# Side-chain swaps in a minibinder for a phage portal protein

The target is a phage portal protein from Paenibacillaceae, or possibly one domain of it.

Target sequence: MANKDRDVKLTLEALIAKKADKEAARNRSEDMYIESLDGSITVTAPNRSIFYKAVDMAEDTLESQVYSNMFLVYNAVSLFRNQELLEAYEVVDNVEIVDRLLTVAEIKEVANKVMVLGGFSKPEEVQEEIKN

Starting binder: SKPLVEEFQKKLNEFNAAKAKLKREMAKAGVDPEKLGSADDVFNEDMKNPYLAKLLDEAIVAFFKTLSALADVLEDLQQ

Folding the sequences together gives this model.
Amino acid sequence: MANKDRDVKLTLEALIAKKADKEAARNRSEDMYIESLDGSITVTAPNRSIFYKAVDMAEDTLESQVYSNMFLVYNAVSLFRNQELLEAYEVVDNVEIVDRLLTVAEIKEVANKVMVLGGFSKPEEVQEEIKN
Amino acid sequence: SKPLVEEFQKKLNEFNAAKAKLKREMAKAGVDPEKLGSADDVFNEDMKNPYLAKLLDEAIVAFFKTLSALADVLEDLQQ
Repeated sequence: MANKDRDVKLTLEALIAKKADKEAARNRSEDMYIESLDGSITVTAPNRSIFYKAVDMAEDTLESQVYSNMFLVYNAVSLFRNQELLEAYEVVDNVEIVDRLLTVAEIKEVANKVMVLGGFSKPEEVQEEIKN
Repeated sequence: SKPLVEEFQKKLNEFNAAKAKLKREMAKAGVDPEKLGSADDVFNEDMKNPYLAKLLDEAIVAFFKTLSALADVLEDLQQ
């Protein structure tokens, strides 16, 4: 056990470099093709404070759970936050643009991408590390 | 169906527990949730408060598991 790769001693410089890696993993962007729109959108993980707000607003009702999911997507897609678009759709609550533009399945897929881009843990990743 | 609803309820309970723990530990650390989003936001840097960052991670994971379980219930009801 003494010769495992985990014997590498961490330095201050290595820990500082890991900050940049962790921030990149949290705030990454990717393009996603959206079938109902026949085009691609850029999805960017929002700040972790936005993730906290989503957690906080998600209460015991179905409506709050769905709304919190749409809130994450709204904050992850800068195109959906464009004021001219919001005015054209005449939304009262800007988060509603998400349901106006995306199908239920597409909202689920985008939200999953937001979680991955935000760098949060996955159960499968933890289990795969144990197997190896 | 009944097993899917039970799984959703289980995930929702786990989410509520993770959320409550996060909020309790934020209060202990003196974190004001209304001031989140500033440059000194506790969640923006793991080294600043890694325990709260870990608790947020756990709450987010539980949140998405709850949404996945909810989607399964809704899909089953439309069958």

Every structure and binding effect described here is computed rather than measured.

## 1. What does a tyrosine do at position 60?

I60Y, in the binder's third helix, leaves predicted affinity about level. The isoleucine rests against the target's F51, V55 and F120, and tyrosine keeps these contacts while also reaching L72 and M115. This hydrophobic patch seems to have room for a ring without rewarding it. The starting design remains the parent, the best so far and the basis for the next candidate.

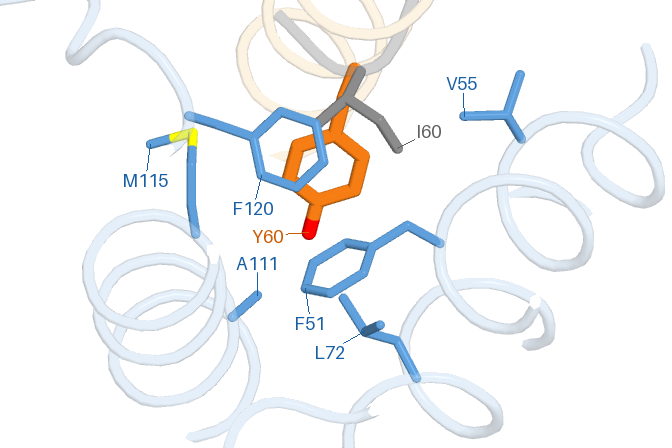
I60Y, with the old side chain in gray, the new one in orange, and target residues including F51, V55, L72, M115 and F120 in blue. Only one of the repeated predictions is pictured each time, with dashes for its possible hydrogen bonds; some don't hold up in repeat predictions, and the text doesn't count them.

## 2. Can histidine stand in for lysine 19?

With K19H in the first helix, predicted affinity falls sharply. The lysine donates hydrogen bonds to the target's backbone at V55, D56 and A58, where a helix ends. Histidine still touches V55 and D56 but makes none of those bonds, and the salt bridge from binder K23 to target D56 also goes. Exposed carbonyls at a helix end probably suit lysine's long reach and positive tip. The parent keeps K19.

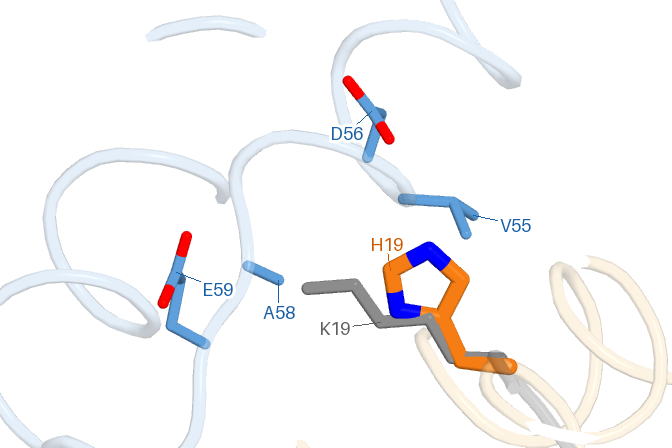
K19H beside the target's V55, D56, A58 and E59.

## 3. How does proline fare at position 56?

L56P brings a large decrease in predicted affinity. In the parent, this third-helix leucine lies against the target's R48, Y52 and F120. The candidate cannot be placed reliably on the target, so its contacts are unknown. Proline lacks the backbone NH that a helix uses for hydrogen bonding, and it may distort this one. The swap is dropped.

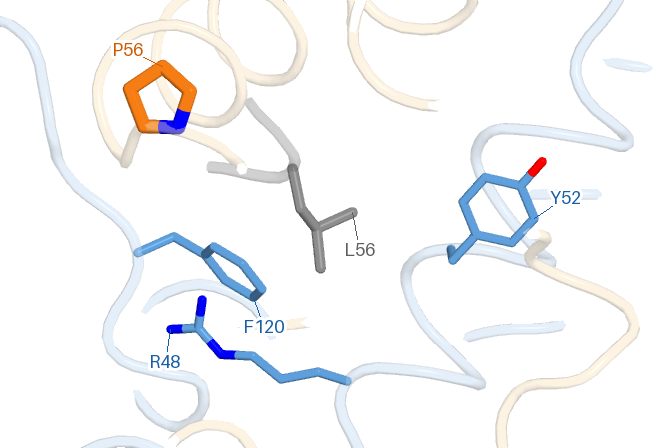
L56P laid onto the parent's pose, with the target's R48, Y52 and F120.

## 4. What about asparagine at position 19?

Predicted affinity falls steeply with K19N. The short, neutral amide only grazes the target's V55 and A58, and the lysine's hydrogen bonds to the backbone disappear. Binder D57 also loses its bonds to target S121. Together with the histidine result, this suggests that polarity is not enough here without lysine's length or charge. The parent stands.

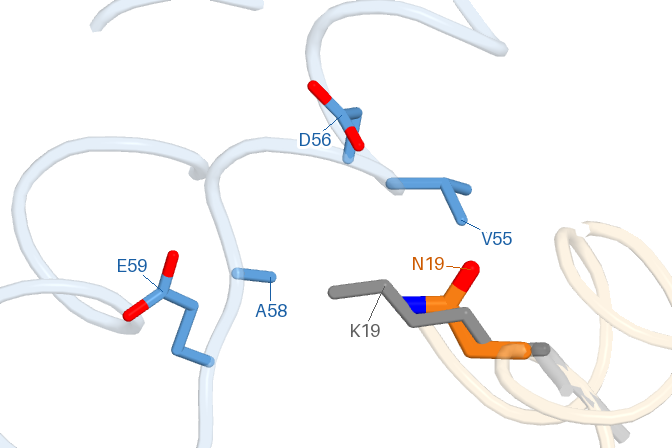
K19N near the target's V55, D56, A58 and E59.

## 5. Does branching matter at position 26?

M26I, in the first helix, makes little difference to predicted affinity. Flexible methionine and branched isoleucine both lean on the target's Y52, whose ring appears to accept either hydrophobic partner. The parent keeps its methionine.

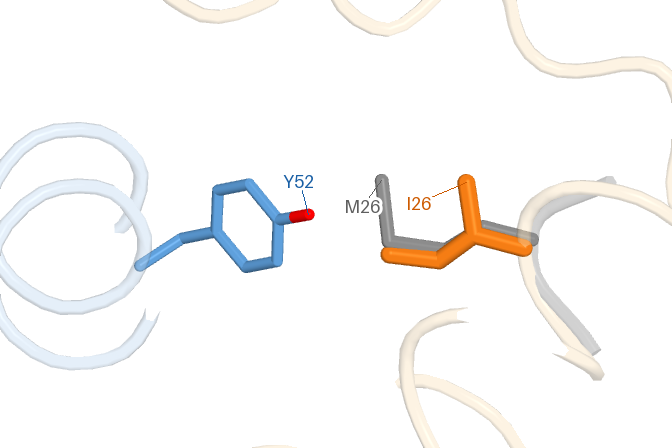
M26I next to the target's Y52.

## 6. What happens when a loop and the third helix change together?

G37P/V61I/F64G holds predicted affinity roughly steady. In the binder's loop, proline gives up glycine's faint contact with target S49. In the helix, position 61 trades the target's M115, S121 and P123 for F120. Removing the ring at 64 ends close contact with target L72, A111 and M115, leaving only a brush with M115. These effects could be individually small or could cancel out. The candidate is set aside.

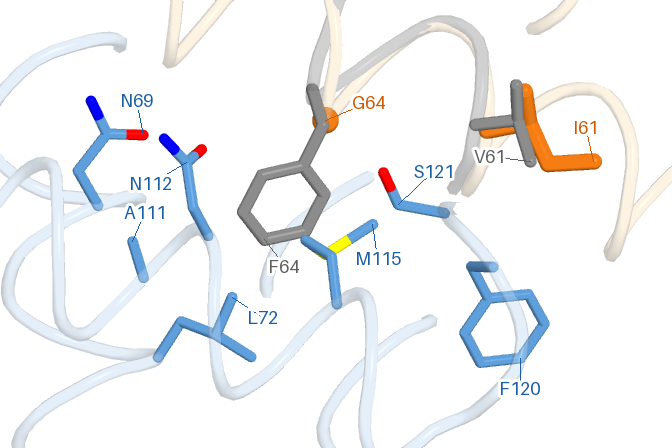
F64G and V61I among target residues including L72, A111, M115, F120 and S121.

## 7. What does glycine 64 do alone?

On its own, F64G increases predicted affinity. The ring's contacts with target L72, A111 and M115 give way to glancing ones with N112, M115 and P123. Meanwhile binder L67 gains target K108, and binder L70 leaves target L62.

The contacts do not readily explain the gain, though the bulky ring may have hindered how the third helix settles. The previous candidate's other swaps apparently offset this benefit. F64G is carried forward in the new parent.

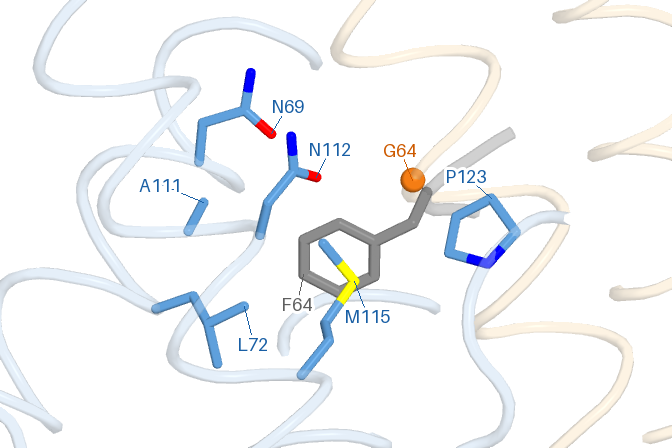
F64G with the target's N69, L72, A111, N112, M115 and P123.

## 8. What comes of reshaping three hydrophobic side chains?

Predicted affinity decreases with L36F/L56A/I60L. The larger loop residue at 36 extends from target Y52 to V55 and D56. Alanine at 56 keeps target Y52 but loses R48 and F120, while leucine at 60 adds Y52 to the isoleucine's partners. The binder also shifts on the target. Shortening L56 is a plausible cost, but no candidate tests that alone. None of these swaps is kept.

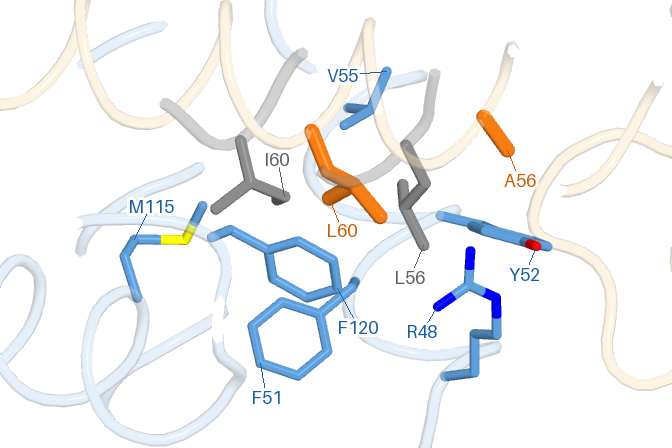
I60L and L56A with the target's R48, F51, Y52, V55, M115 and F120.

## 9. How does the binder respond to changes at three acidic positions?

With E45I/D46H/D57E, predicted affinity falls. In the second helix, binder E45 forms a salt bridge with the target's K19, though it also sits near the like-charged E23. Binder D46 pairs with target R26 and R48. Neither replacement finds a lasting partner.

In the third helix, glutamate at 57 retains target F120 but loses aspartate's hydrogen bonds to S121. With several polar contacts gone at once, no single swap can be blamed. The parent is unchanged.

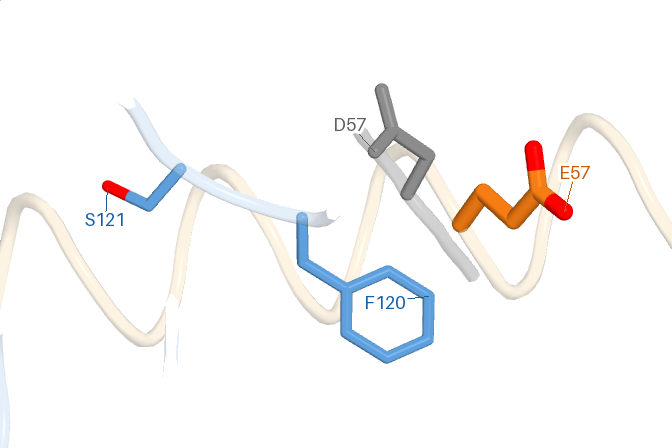
D57E beside the target's F120 and S121.

## 10. Does a hydrophobic residue suit position 57?

D57I decreases predicted affinity. Isoleucine still meets the target's F120, but its side chain cannot hydrogen bond to S121. Farther off, binder L22 and M26 lose touch with target Y52. Since the glutamate candidate also loses the S121 bonds, aspartate's short, polar shape may be what fits here. D57 stays.

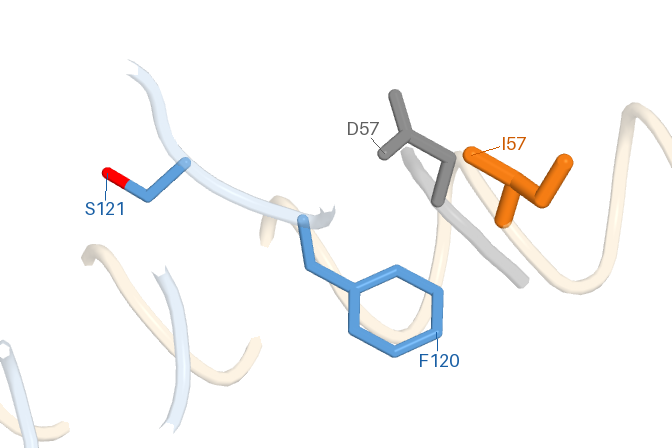
D57I with the target's F120 and S121.

## 11. How much does size matter at position 70?

Predicted affinity hardly moves with L70A. The third-helix leucine sits against target Q65 and V66, whereas alanine only skims L62. Binder T66 and V73 pick up target Q65 and L62 respectively, which may compensate for the smaller side chain. The parent retains leucine.

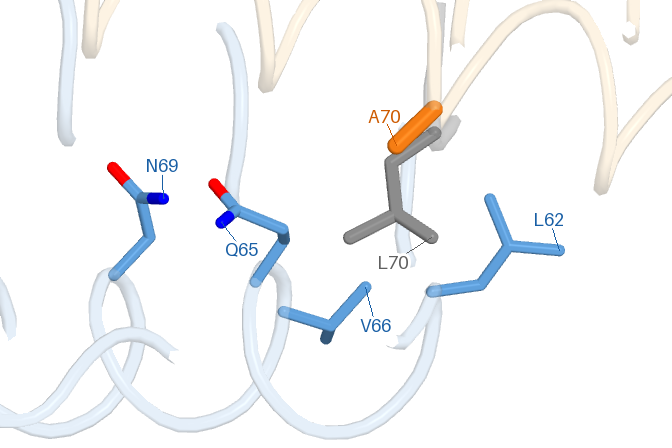
L70A near the target's L62, Q65, V66 and N69.

## 12. What follows from one swap in each helix?

F15M/F43V/S68V produces a fall in predicted affinity. Methionine at 15 holds target A58 but lets go of V55. Binder F43 lies against target Y52 and bonds through its backbone to R26, while valine scarcely reaches Y52. Position 68 makes only light contact before and after. Losing the broad aromatic surfaces is a reasonable explanation, although the swaps are not tested separately. All three are discarded.

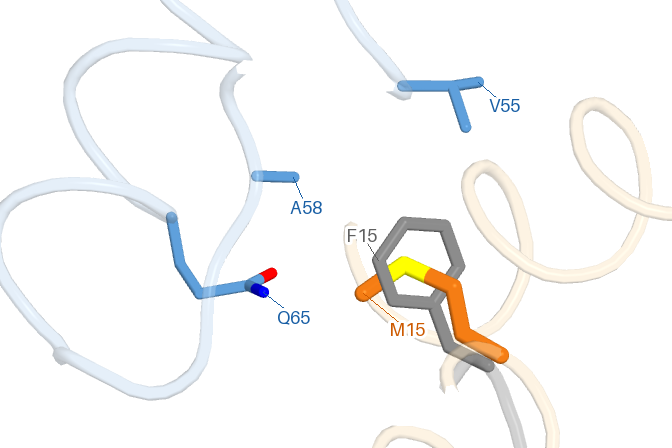
F15M with the target's V55, A58 and Q65.

## 13. What does isoleucine do at position 46?

Predicted affinity rises with D46I. The aspartate's salt bridges to target R26 and R48 are replaced by hydrophobic contact with Y52, and the binder shifts. More of its second helix now engages: V42 meets target Y52, A39 touches target K53, and D40 forms a salt bridge with that lysine. In exchange, binder L22 leaves target Y52 and binder K23 parts from target D56.

Histidine at 46, in candidate 9, finds no lasting contact, so the benefit may come from covering Y52 in this new arrangement. This candidate becomes the parent, carrying D46I/F64G.

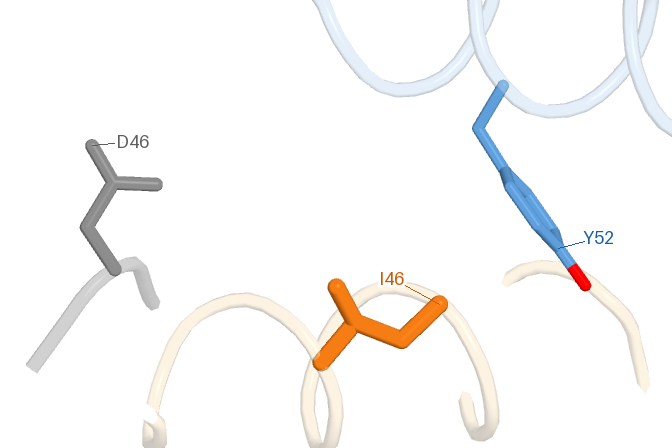
D46I beside the target's Y52, with the old binder laid onto the new pose.

## 14. How does arginine compare with valine at 42?

V42R leaves predicted affinity essentially unchanged. The second-helix arginine preserves valine's contact with target Y52, adds a hydrogen bond to it, and forms a salt bridge with D56. However, binder I60 loses target V55. That loss, or the cost of ordering a long charged side chain and stripping away its water, may cancel the new bonds. The parent keeps valine.

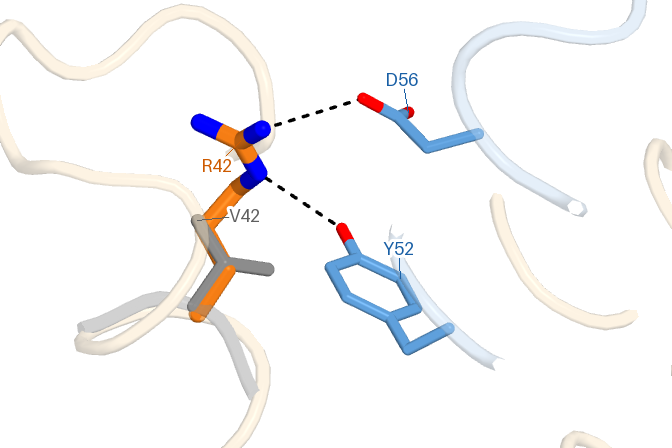
V42R with the target's Y52 and D56.

## 15. What happens when positions 45, 67 and 68 change?

With E45A/L67I/S68N, predicted affinity increases. In the current pose, neither glutamate nor alanine at 45 has a stable target partner. In the third helix, position 67 moves from target N69 to K108, A111 and M115, the last two being former partners of binder F64. Serine at 68 only brushes target K108 and N112, whereas the longer asparagine lies along K108 and hydrogen bonds to N112.

The new contacts at 67 and 68 plausibly outweigh a lost salt bridge between binder D72 and target K108, but the credit belongs to the group. All three swaps pass into the parent.

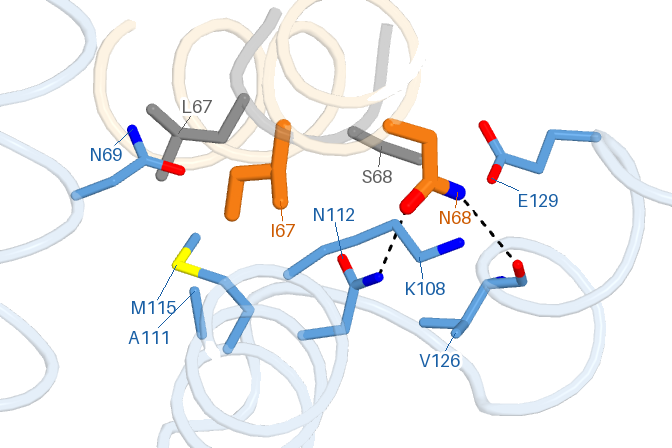
L67I and S68N among target residues including N69, K108, A111, N112 and M115.

## 16. What do swaps toward the chain ends do?

Predicted affinity stays about the same with F8I/D72N/Q78F. Binder F8 rests on target L62 and Q65, while isoleucine makes only slight contact with L62. Position 72 has no persistent partner in either form, and phenylalanine at 78 loses glutamine's faint touch on target V104. These outer positions seem tolerant, at least in this combination. The parent is retained.

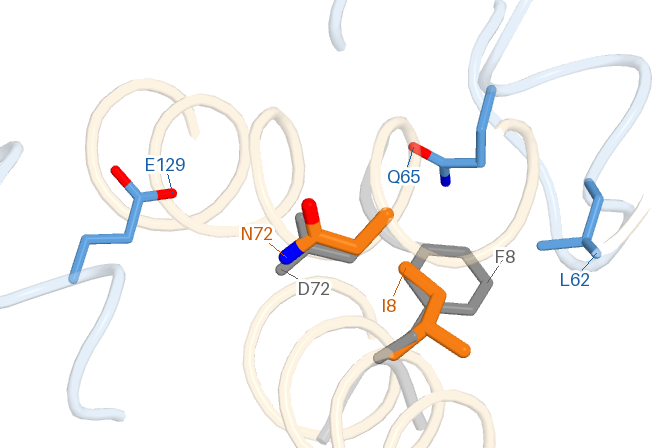
F8I and D72N with the target's L62, Q65 and E129.

## The best design and what this target wants

Candidate 15 is the best overall. It carries E45A/D46I/F64G/L67I/S68N, its interface is modelled with confidence, and its predicted affinity is far above that of the start.

Final binder: SKPLVEEFQKKLNEFNAAKAKLKREMAKAGVDPEKLGSADDVFNAIMKNPYLAKLLDEAIVAFGKTINALADVLEDLQQ

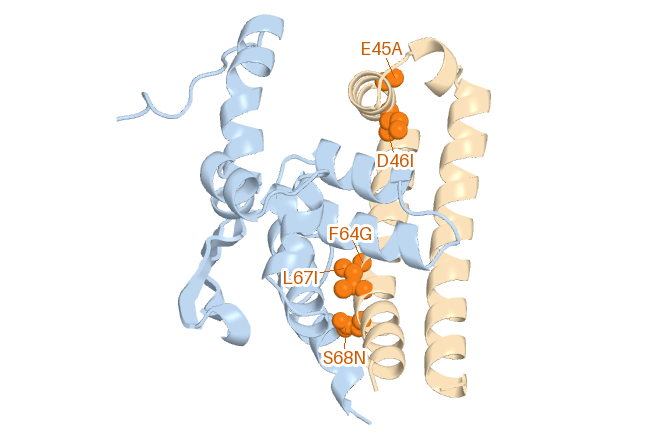
The whole final complex, with the target in pale blue, the binder in pale orange, and side chains that differ from the start as orange spheres.

In the binder's first helix, the predictions favor a lysine at 19 that reaches the target's backbone at V55, D56 and A58. Beside it, the aromatic binder F15 covers target V55 and A58, and the polar binder N16 bonds to target D60.

Around the target's Y52, they favor hydrophobic cover from binder V42, F43, I46 and L56, with I60 continuing onto target F51, V55 and F120. Binder aspartates at 40 and 57 flank this patch, pairing with target K53 and R48 in the final pose. Farther along the third helix, the preferred combination is glycine at 64, isoleucine at 67 against target A111 and M115, and asparagine at 68 bonded to target N112.

The predictions argue against histidine or asparagine at 19, proline at 56, isoleucine at 57 and phenylalanine at 64. Extra contacts alone, as with I60Y or V42R, are no guarantee that predicted affinity will rise.